Student: The binder covers a patch of strands and loops, with a helix at its edge, on a flavin reductase like domain-containing protein.

The target's sequence is: MTRRYYYEPAKGHGLPHDPLNAIIGPRPIGWISSVDPLGRNNLAPYSFFNCFNYRPPIIGFSSNGWKDSVSNIIATGHFVWNLTTRDLAEKMNETSAALPHGEDEFIRAGLTPLPGTRVPSPLVAESPVNFECRLSQHLQLTSAAGEPVDTWLVLGEVVAVHIDESLLENGIYQTAKARPVLRAGGAGAYYSIDESQRFDLLRPGARRPG

The starting minibinder, 64 residues long, is: SKMTRAQLIKSINDDARTLRKILRMFSEFLASGEGSEEGRARQFRQYIKAVIIITNRIERKARQ

Predicted complex (target, then binder):
């Protein structure tokens, strides 16, 4: 019979390492590009990222601290999400490095910025999938007691989608073929996915797709 | 730390794919005509810079 481990975060986890991010994972990467009002590009990854609405499509990421991405997006109302593939993972990681304000992560990582079709924020040309987004909402998180947390949630509506056609088979997007990387716990644990690990569950009563 | 020949060839091929993407988007941009004169001029220069970046990168890799 297996004993359960119990802790209350306010009292500490009592373990060698906080297990929270290892449990809430693996997570998709919010690889966010933006531009400031002076035309300077920014590119940074966020591991607190997901989709929060389908129609219209709304994605969001959370930033610990007021970083250049947040500042740029609040000032301009736009950003781009770029898919991080296994082939891009090392370059994505290079864009996580702290740079002096206004320095260009595209240059540091050897990546090519492209202008957006609908928004002025740059695309990562090397990424096979890009979402151009308009800012929908932003807020500073608060604790349950109402105390401000130094964390900012940014939500954007996807207004343009770019997909490398090699990832479409008979019009169906091939999630595993893109080799997306997903953030787990620890100092830098990531996972990728493989098609052999896929399984399908239909909601009870749902009409079968074609 | 130095790339193998196979890795280098793959890297050049990836850059060529990126260049084709840039040129396709550039062509669509030129055809659309949407945006202010200043905004379009800025985007035009950004496409040119992207082509320069990627072609310089391909040339550098090819010299290795």
């Amino acid at each position: 019979m297996t004993r359960r481990y119990y802790y209350e975060p306010a009292k500490g986890h009592g373990l060698p390492h906080d297990p929270l991010n290892a449990i809430i994972g693996p997570r998709p990467i919010g690889w966010i590009s933006s531009v400031d009002p002076l035309g300077r590009n920014n590119l940074a990854p966020y591991s607190f990222f997901n989709c929060f609405n389908y129609r219209p499509p709304i994605i969001g990421f959370s930033s610990n601290g007021w970083k250049d991405s947040v500042s740029n997006i609040i000032a301009t109302g736009h950003f781009v999400w770029n898919l991080t593939t296994r082939d891009l993972a090392e370059k994505m990681n290079e864009t996580s490095a702290a740079l002096p304000h206004g320095e260009d992560e595209f240059i540091r990582a050897g990546l090519t910025p492209l202008p957006g079709t609908r928004v002025p924020s740059p695309l990562v040309a090397e990424s096979p999938v890009n979402f151009e987004c308009r800012l929908s909402q932003h807020l500073q998180l608060t604790s349950a007691a109402g105390e401000p947390v130094d964390t900012w949630l940014v939500l954007g509506e996807v207004v343009a989608v770019h997909i490398d056609e090699s990832l479409l088979e008979n019009g169906i997007y091939q999630t595993a073929k893109a080799r997306p990387v997903l953030r787990a716990g620890g100092a830098g644990a990531y996972y990728s996915i493989d098609e052999s690990q896929r399984f399908d569950l239909l909601r009870p009563g749902a009409r079968r797709p074609g | 730390s130095k790339m193998t020949r196979a890795q280098l060839i793959k890297s050049i091929n990836d850059d060529a794919r990126t260049l084709r993407k840039i040129l396709r988007m550039f062509s669509e941009f030129l055809a659309s005509g949407e945006g202010s004169e200043e905004g379009r001029a800025r985007q035009f220069r950004q496409y040119i810079k992207a082509v320069i970046i990627i072609t310089n990168r391909i040339e550098r890799k090819a010299r290795q």

How do they meet?

Tutor: Two binder helices lie over the target's Leu114 and Pro115, while the binder's Lys10, Lys21, Gln43 and Arg57 make polar contacts around them. Every structure and outcome here is a computed view of the interface, not a laboratory measurement.

Student: Is the variant with Lys10 to Arg and Ile22 to Arg worse at binding than the start?

Tutor: Yes, it is predicted to be far worse. In the start, Lys10 forms a salt bridge with the target's Asp87, and Ile22 rests against its Leu114. The variant cannot be placed reliably. Position 10 keeps its charge, so a long, charged side chain beside that leucine is the likelier problem, though neither mutation is isolated.

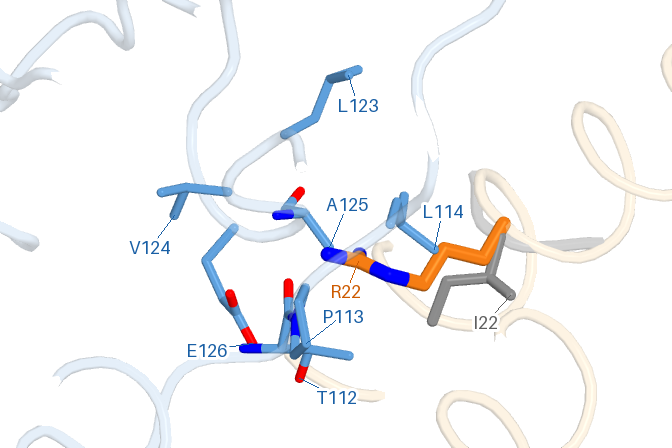
Ile22 to Arg, overlaid on the earlier pose, with the old side chain gray, the new one orange, and target residues including Leu114 and Ala125 blue. Only one of the repeated predictions is pictured each time, with dashes for its possible hydrogen bonds; the text goes by what most predictions agree on, which may be fewer bonds.

Student: Consider Gln43 to Ser with Ala50 to Ile. Does that raise, lower, or preserve binding?

Tutor: It lowers predicted binding sharply. Gln43 hydrogen-bonds to the backbone of the target's Gly116, and Ala50 grazes target residues Thr112 through Leu114. No dependable arrangement emerges for the variant. Serine may be too short to reach, or isoleucine too bulky to fit.

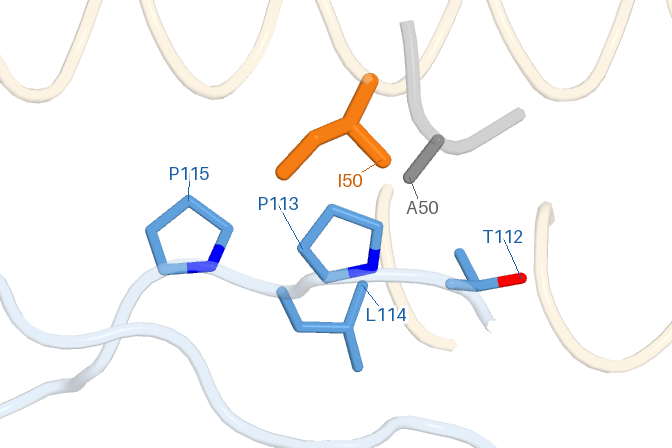
Ala50 to Ile beside the target's Thr112, Pro113 and Leu114.

Student: Is binding enhanced by Tyr47 to His?

Tutor: Yes, enhanced in the prediction, making this the best design so far. Tyrosine contacts the target's Leu114 and Pro115, histidine only Pro115. Gln43 loses its hydrogen bond, but the binder's Ile22, Met25 and Ile53 gain contacts with the target's Ala125, His162 and Thr112, respectively. The smaller ring may let both helices settle closer.

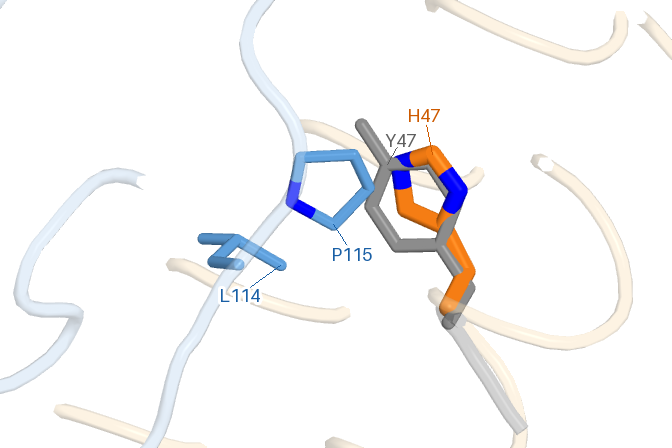
Tyr47 to His beside the target's Leu114 and Pro115.

Student: Does adding Arg42 to Lys and Gln43 to Lys cost affinity?

Tutor: No, the variant gains predicted affinity, and both mutations carry forward. Position 42 has no lasting target contact either way. Gln43 only skims the target's Pro115 and Gly116, whereas Lys43 lies along the proline and hydrogen-bonds to the glycine's backbone. Lysine's hydrocarbon stem and amino tip seem suited to that spot, although position 42 could also contribute.

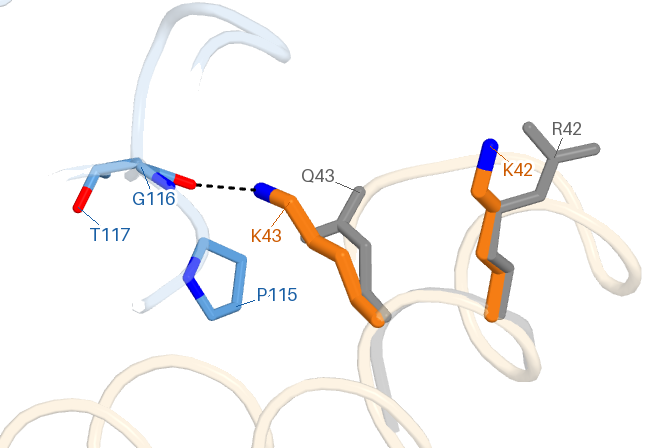
Gln43 to Lys and Arg42 to Lys, with the target's Pro115, Gly116 and Thr117.

Student: Is His47 to Tyr with Ile54 to Leu worse at binding than the best design so far?

Tutor: Yes, worse as modelled. Tyrosine regains the target's Leu114, and position 54 still meets its Thr112, but the binder's Met25 loses contact with target Leu123. This agrees with the earlier preference for histidine, though leucine may share the cost.

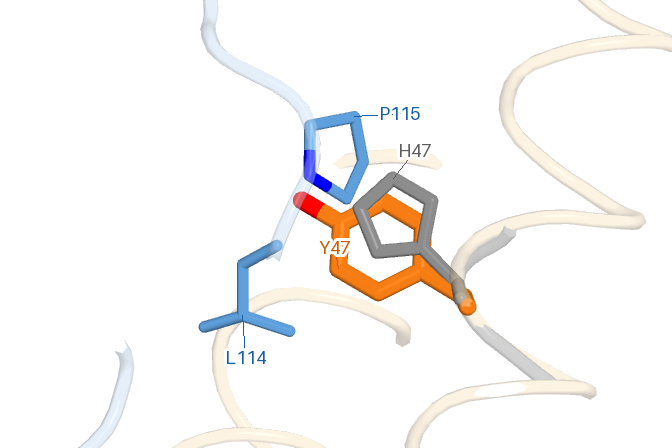
His47 to Tyr beside the target's Leu114 and Pro115.

Student: Take Lys21 to Met with His47 to Ile. Does binding rise, fall, or hold?

Tutor: It falls steeply in the prediction. Lys21 lies against the target's Leu114 and hydrogen-bonds to its Asn130 and the backbone of its Ala125 and Ser127. Methionine cannot donate those bonds, and isoleucine removes the ring facing target Pro115. Either could explain why the variant has no convincing placement.

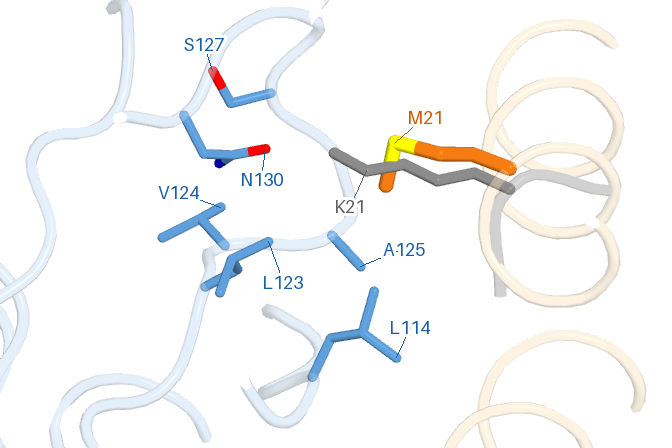
Lys21 to Met among the target's Leu114, Ala125, Ser127 and Asn130.

Student: Is binding enhanced by Ile22 to Leu with His47 to Val?

Tutor: No, computed binding is greatly diminished. Ile22 touches the target's Leu114 and Ala125, and His47 its Pro115, but the new contacts are too uncertain to describe. Both replacements are hydrophobic, which suggests that shape matters as well as greasiness.

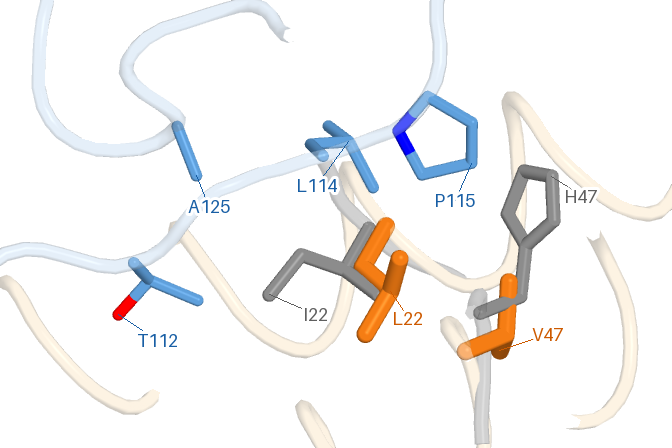
Ile22 to Leu and His47 to Val, overlaid on the earlier pose, near the target's Leu114, Pro115 and Ala125.

Student: Does the Thr18 to Lys variant lose affinity?

Tutor: Yes, a large loss is predicted. Thr18 nestles against the target's Ala125 and Glu126, and with lysine the binder's position becomes uncertain. A nearby glutamate might seem to invite a positive charge, but the space probably suits only a compact side chain.

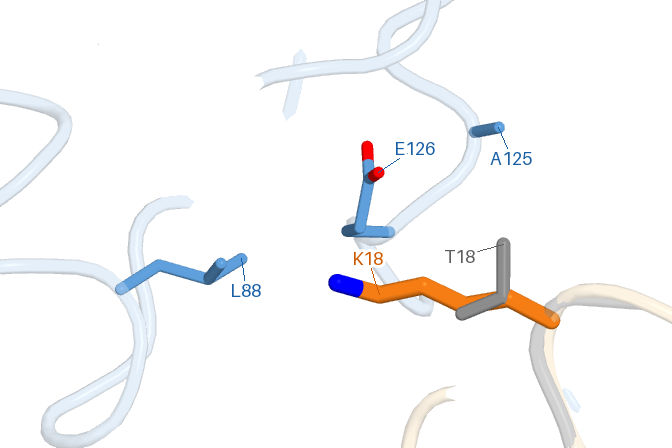
Thr18 to Lys, overlaid on the earlier pose, near the target's Leu88, Ala125 and Glu126.

Student: Is Lys21 to Ser with Arg57 to Ile worse at binding?

Tutor: Yes, it is expected to be much worse, with no trustworthy bound structure. Arg57 forms a salt bridge with the target's Glu126 and hydrogen-bonds to its Gly110 backbone. Isoleucine can do neither, and serine is probably too short to reach Lys21's partners. Their separate costs are unknown.

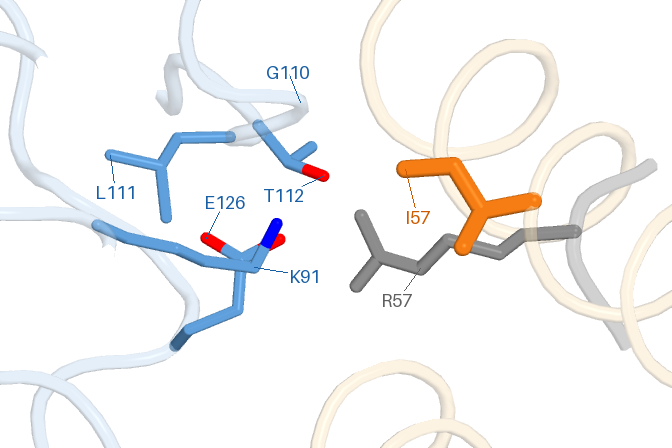
Arg57 to Ile near the target's Gly110, Thr112 and Glu126.

Student: Consider Lys10 to His with Ile54 to His. Does it raise, lower, or preserve binding?

Tutor: It greatly lowers modelled binding. The salt bridge from position 10 to the target's Asp87 fades to a glancing contact. His54 still meets the target's Thr112, but the binder's Ile53 no longer does. Histidine is shorter than lysine and mostly neutral, and at position 54 its ring may be awkward, so either mutation could be responsible.

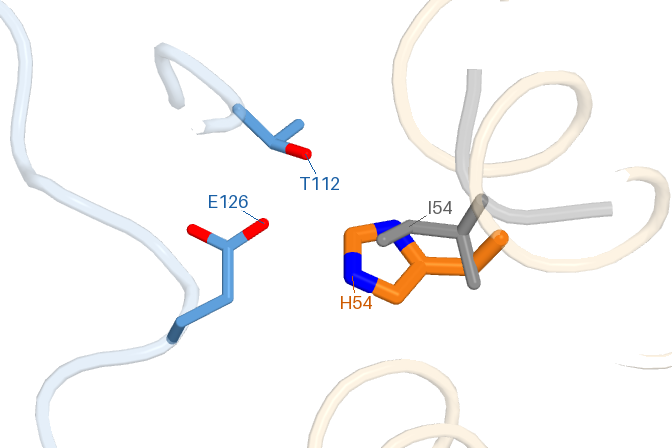
Ile54 to His beside the target's Thr112 and Glu126.

Student: Is binding enhanced by Ile52 to Ser with Ile54 to Val?

Tutor: Yes, predicted binding is enhanced, and this becomes the best design so far. Position 52 has no steady partner on the target before or after, while valine keeps isoleucine's contact with target Thr112. The binder's Arg57 gains a hydrogen bond to that threonine and no longer sits near the target's similarly charged Lys91. Valine may leave the arginine more room, but a contribution from serine cannot be excluded.

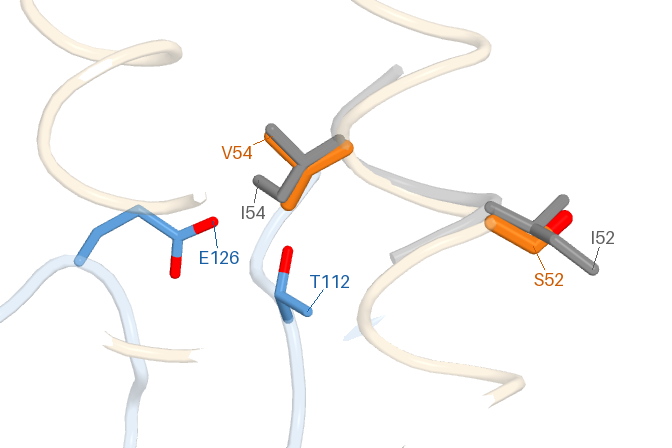
Ile54 to Val and Ile52 to Ser, with the target's Thr112 and Glu126.

Student: Does the Ala50 to Glu variant lose affinity?

Tutor: Yes, predicted affinity drops a long way. Alanine just brushes the target's Thr112, Pro113 and Leu114, and with glutamate no clear binding position remains. There is probably little room here for a larger side chain, especially one needing water around its charge.

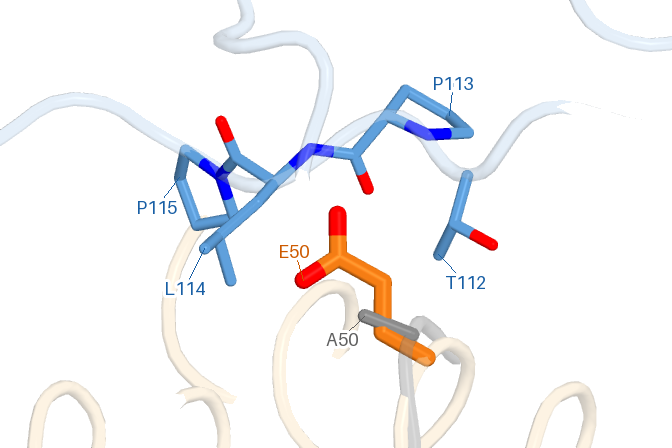
Ala50 to Glu, overlaid on the earlier pose, near the target's Thr112, Pro113 and Leu114.

Student: Is His47 to Tyr with Asn56 to Glu worse at binding than the best design so far?

Tutor: Yes, worse in the prediction. Neither residue at position 56 engages the target consistently. Tyrosine again adds the target's Leu114 to its Pro115 contact, but the binder's Lys21 and Lys43 stop leaning on those two residues. The larger ring may displace them, although glutamate's effect is not separated out.

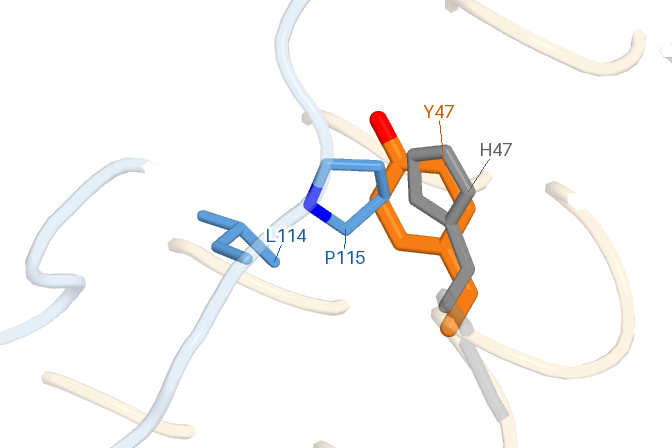
His47 to Tyr with the target's Leu114 and Pro115.

Student: Take Met25 to Gln with Gln46 to Gly. Is binding raised, lowered, or preserved?

Tutor: Lowered, as computed. Met25 fits against the target's Leu114, Leu123 and His162, which glutamine only skims. Gly46 gives up most of Gln46's contact with target Pro115, and Lys43 also slips off that ring. Thinner coverage of this largely nonpolar patch is a plausible cause.

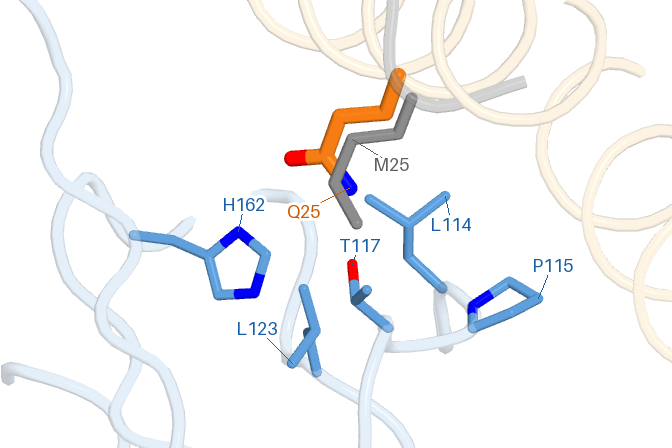
Met25 to Gln among the target's Leu114, Leu123 and His162.

Student: Is binding enhanced by Ile22 to Ala?

Tutor: No, predicted binding is essentially unaltered, and Ile22 stays. Alanine loses the target's Ala125 and scarcely reaches its Leu114, but the binder's Ala50 now rests on that leucine, perhaps compensating.

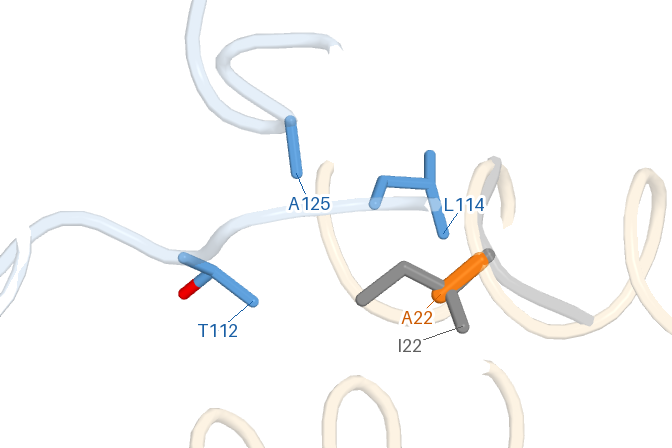
Ile22 to Ala near the target's Thr112, Leu114 and Ala125.

Student: Which design ranks best overall?

Tutor: The one combining Arg42 to Lys, Gln43 to Lys, Tyr47 to His, Ile52 to Ser and Ile54 to Val. It is predicted to bind far better than the start, with a confidently modelled interface.

Its sequence is: SKMTRAQLIKSINDDARTLRKILRMFSEFLASGEGSEEGRAKKFRQHIKAVSIVTNRIERKARQ

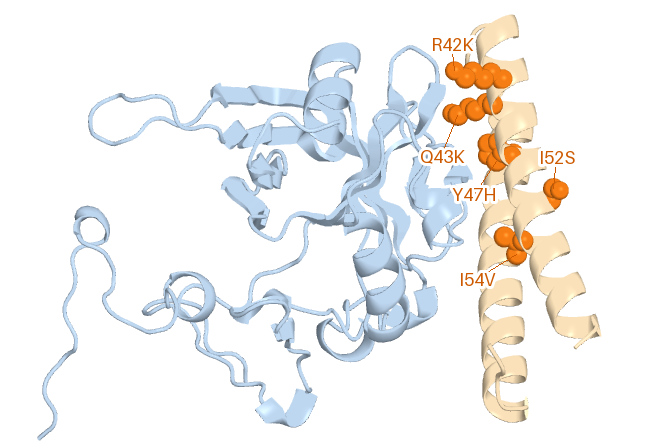
The final complex, with the target pale blue, the binder pale orange, and side chains that differ from the start as orange spheres.

Student: What does this target want from a binder?

Tutor: The predictions favor a snug center surrounded by long, positive side chains. The binder's Lys10, Arg17 and Arg57 pair with the target's Asp87, Asp164 and Glu126, while Lys21, Lys43 and Arg57 hydrogen-bond to the backbone of target loops. In the center, they favor Met25 against the target's Leu114, Leu123 and His162, Gln46 and His47 against its Pro115, and Ile53 and a compact Val54 against its Thr112. Many of these preferences rest on paired mutations or contacts alone.

Single mutations give the clearest advice for the binder: prefer histidine to tyrosine at 47, and avoid replacing the small Thr18 with lysine or Ala50 with glutamate. Position 22 accepts isoleucine or alanine, while variants carrying arginine or leucine there fare badly alongside a second mutation. Overall, the predictions favor keeping the surrounding hydrogen bonds and salt bridges without adding bulk or charge where the helices lie closest to the target.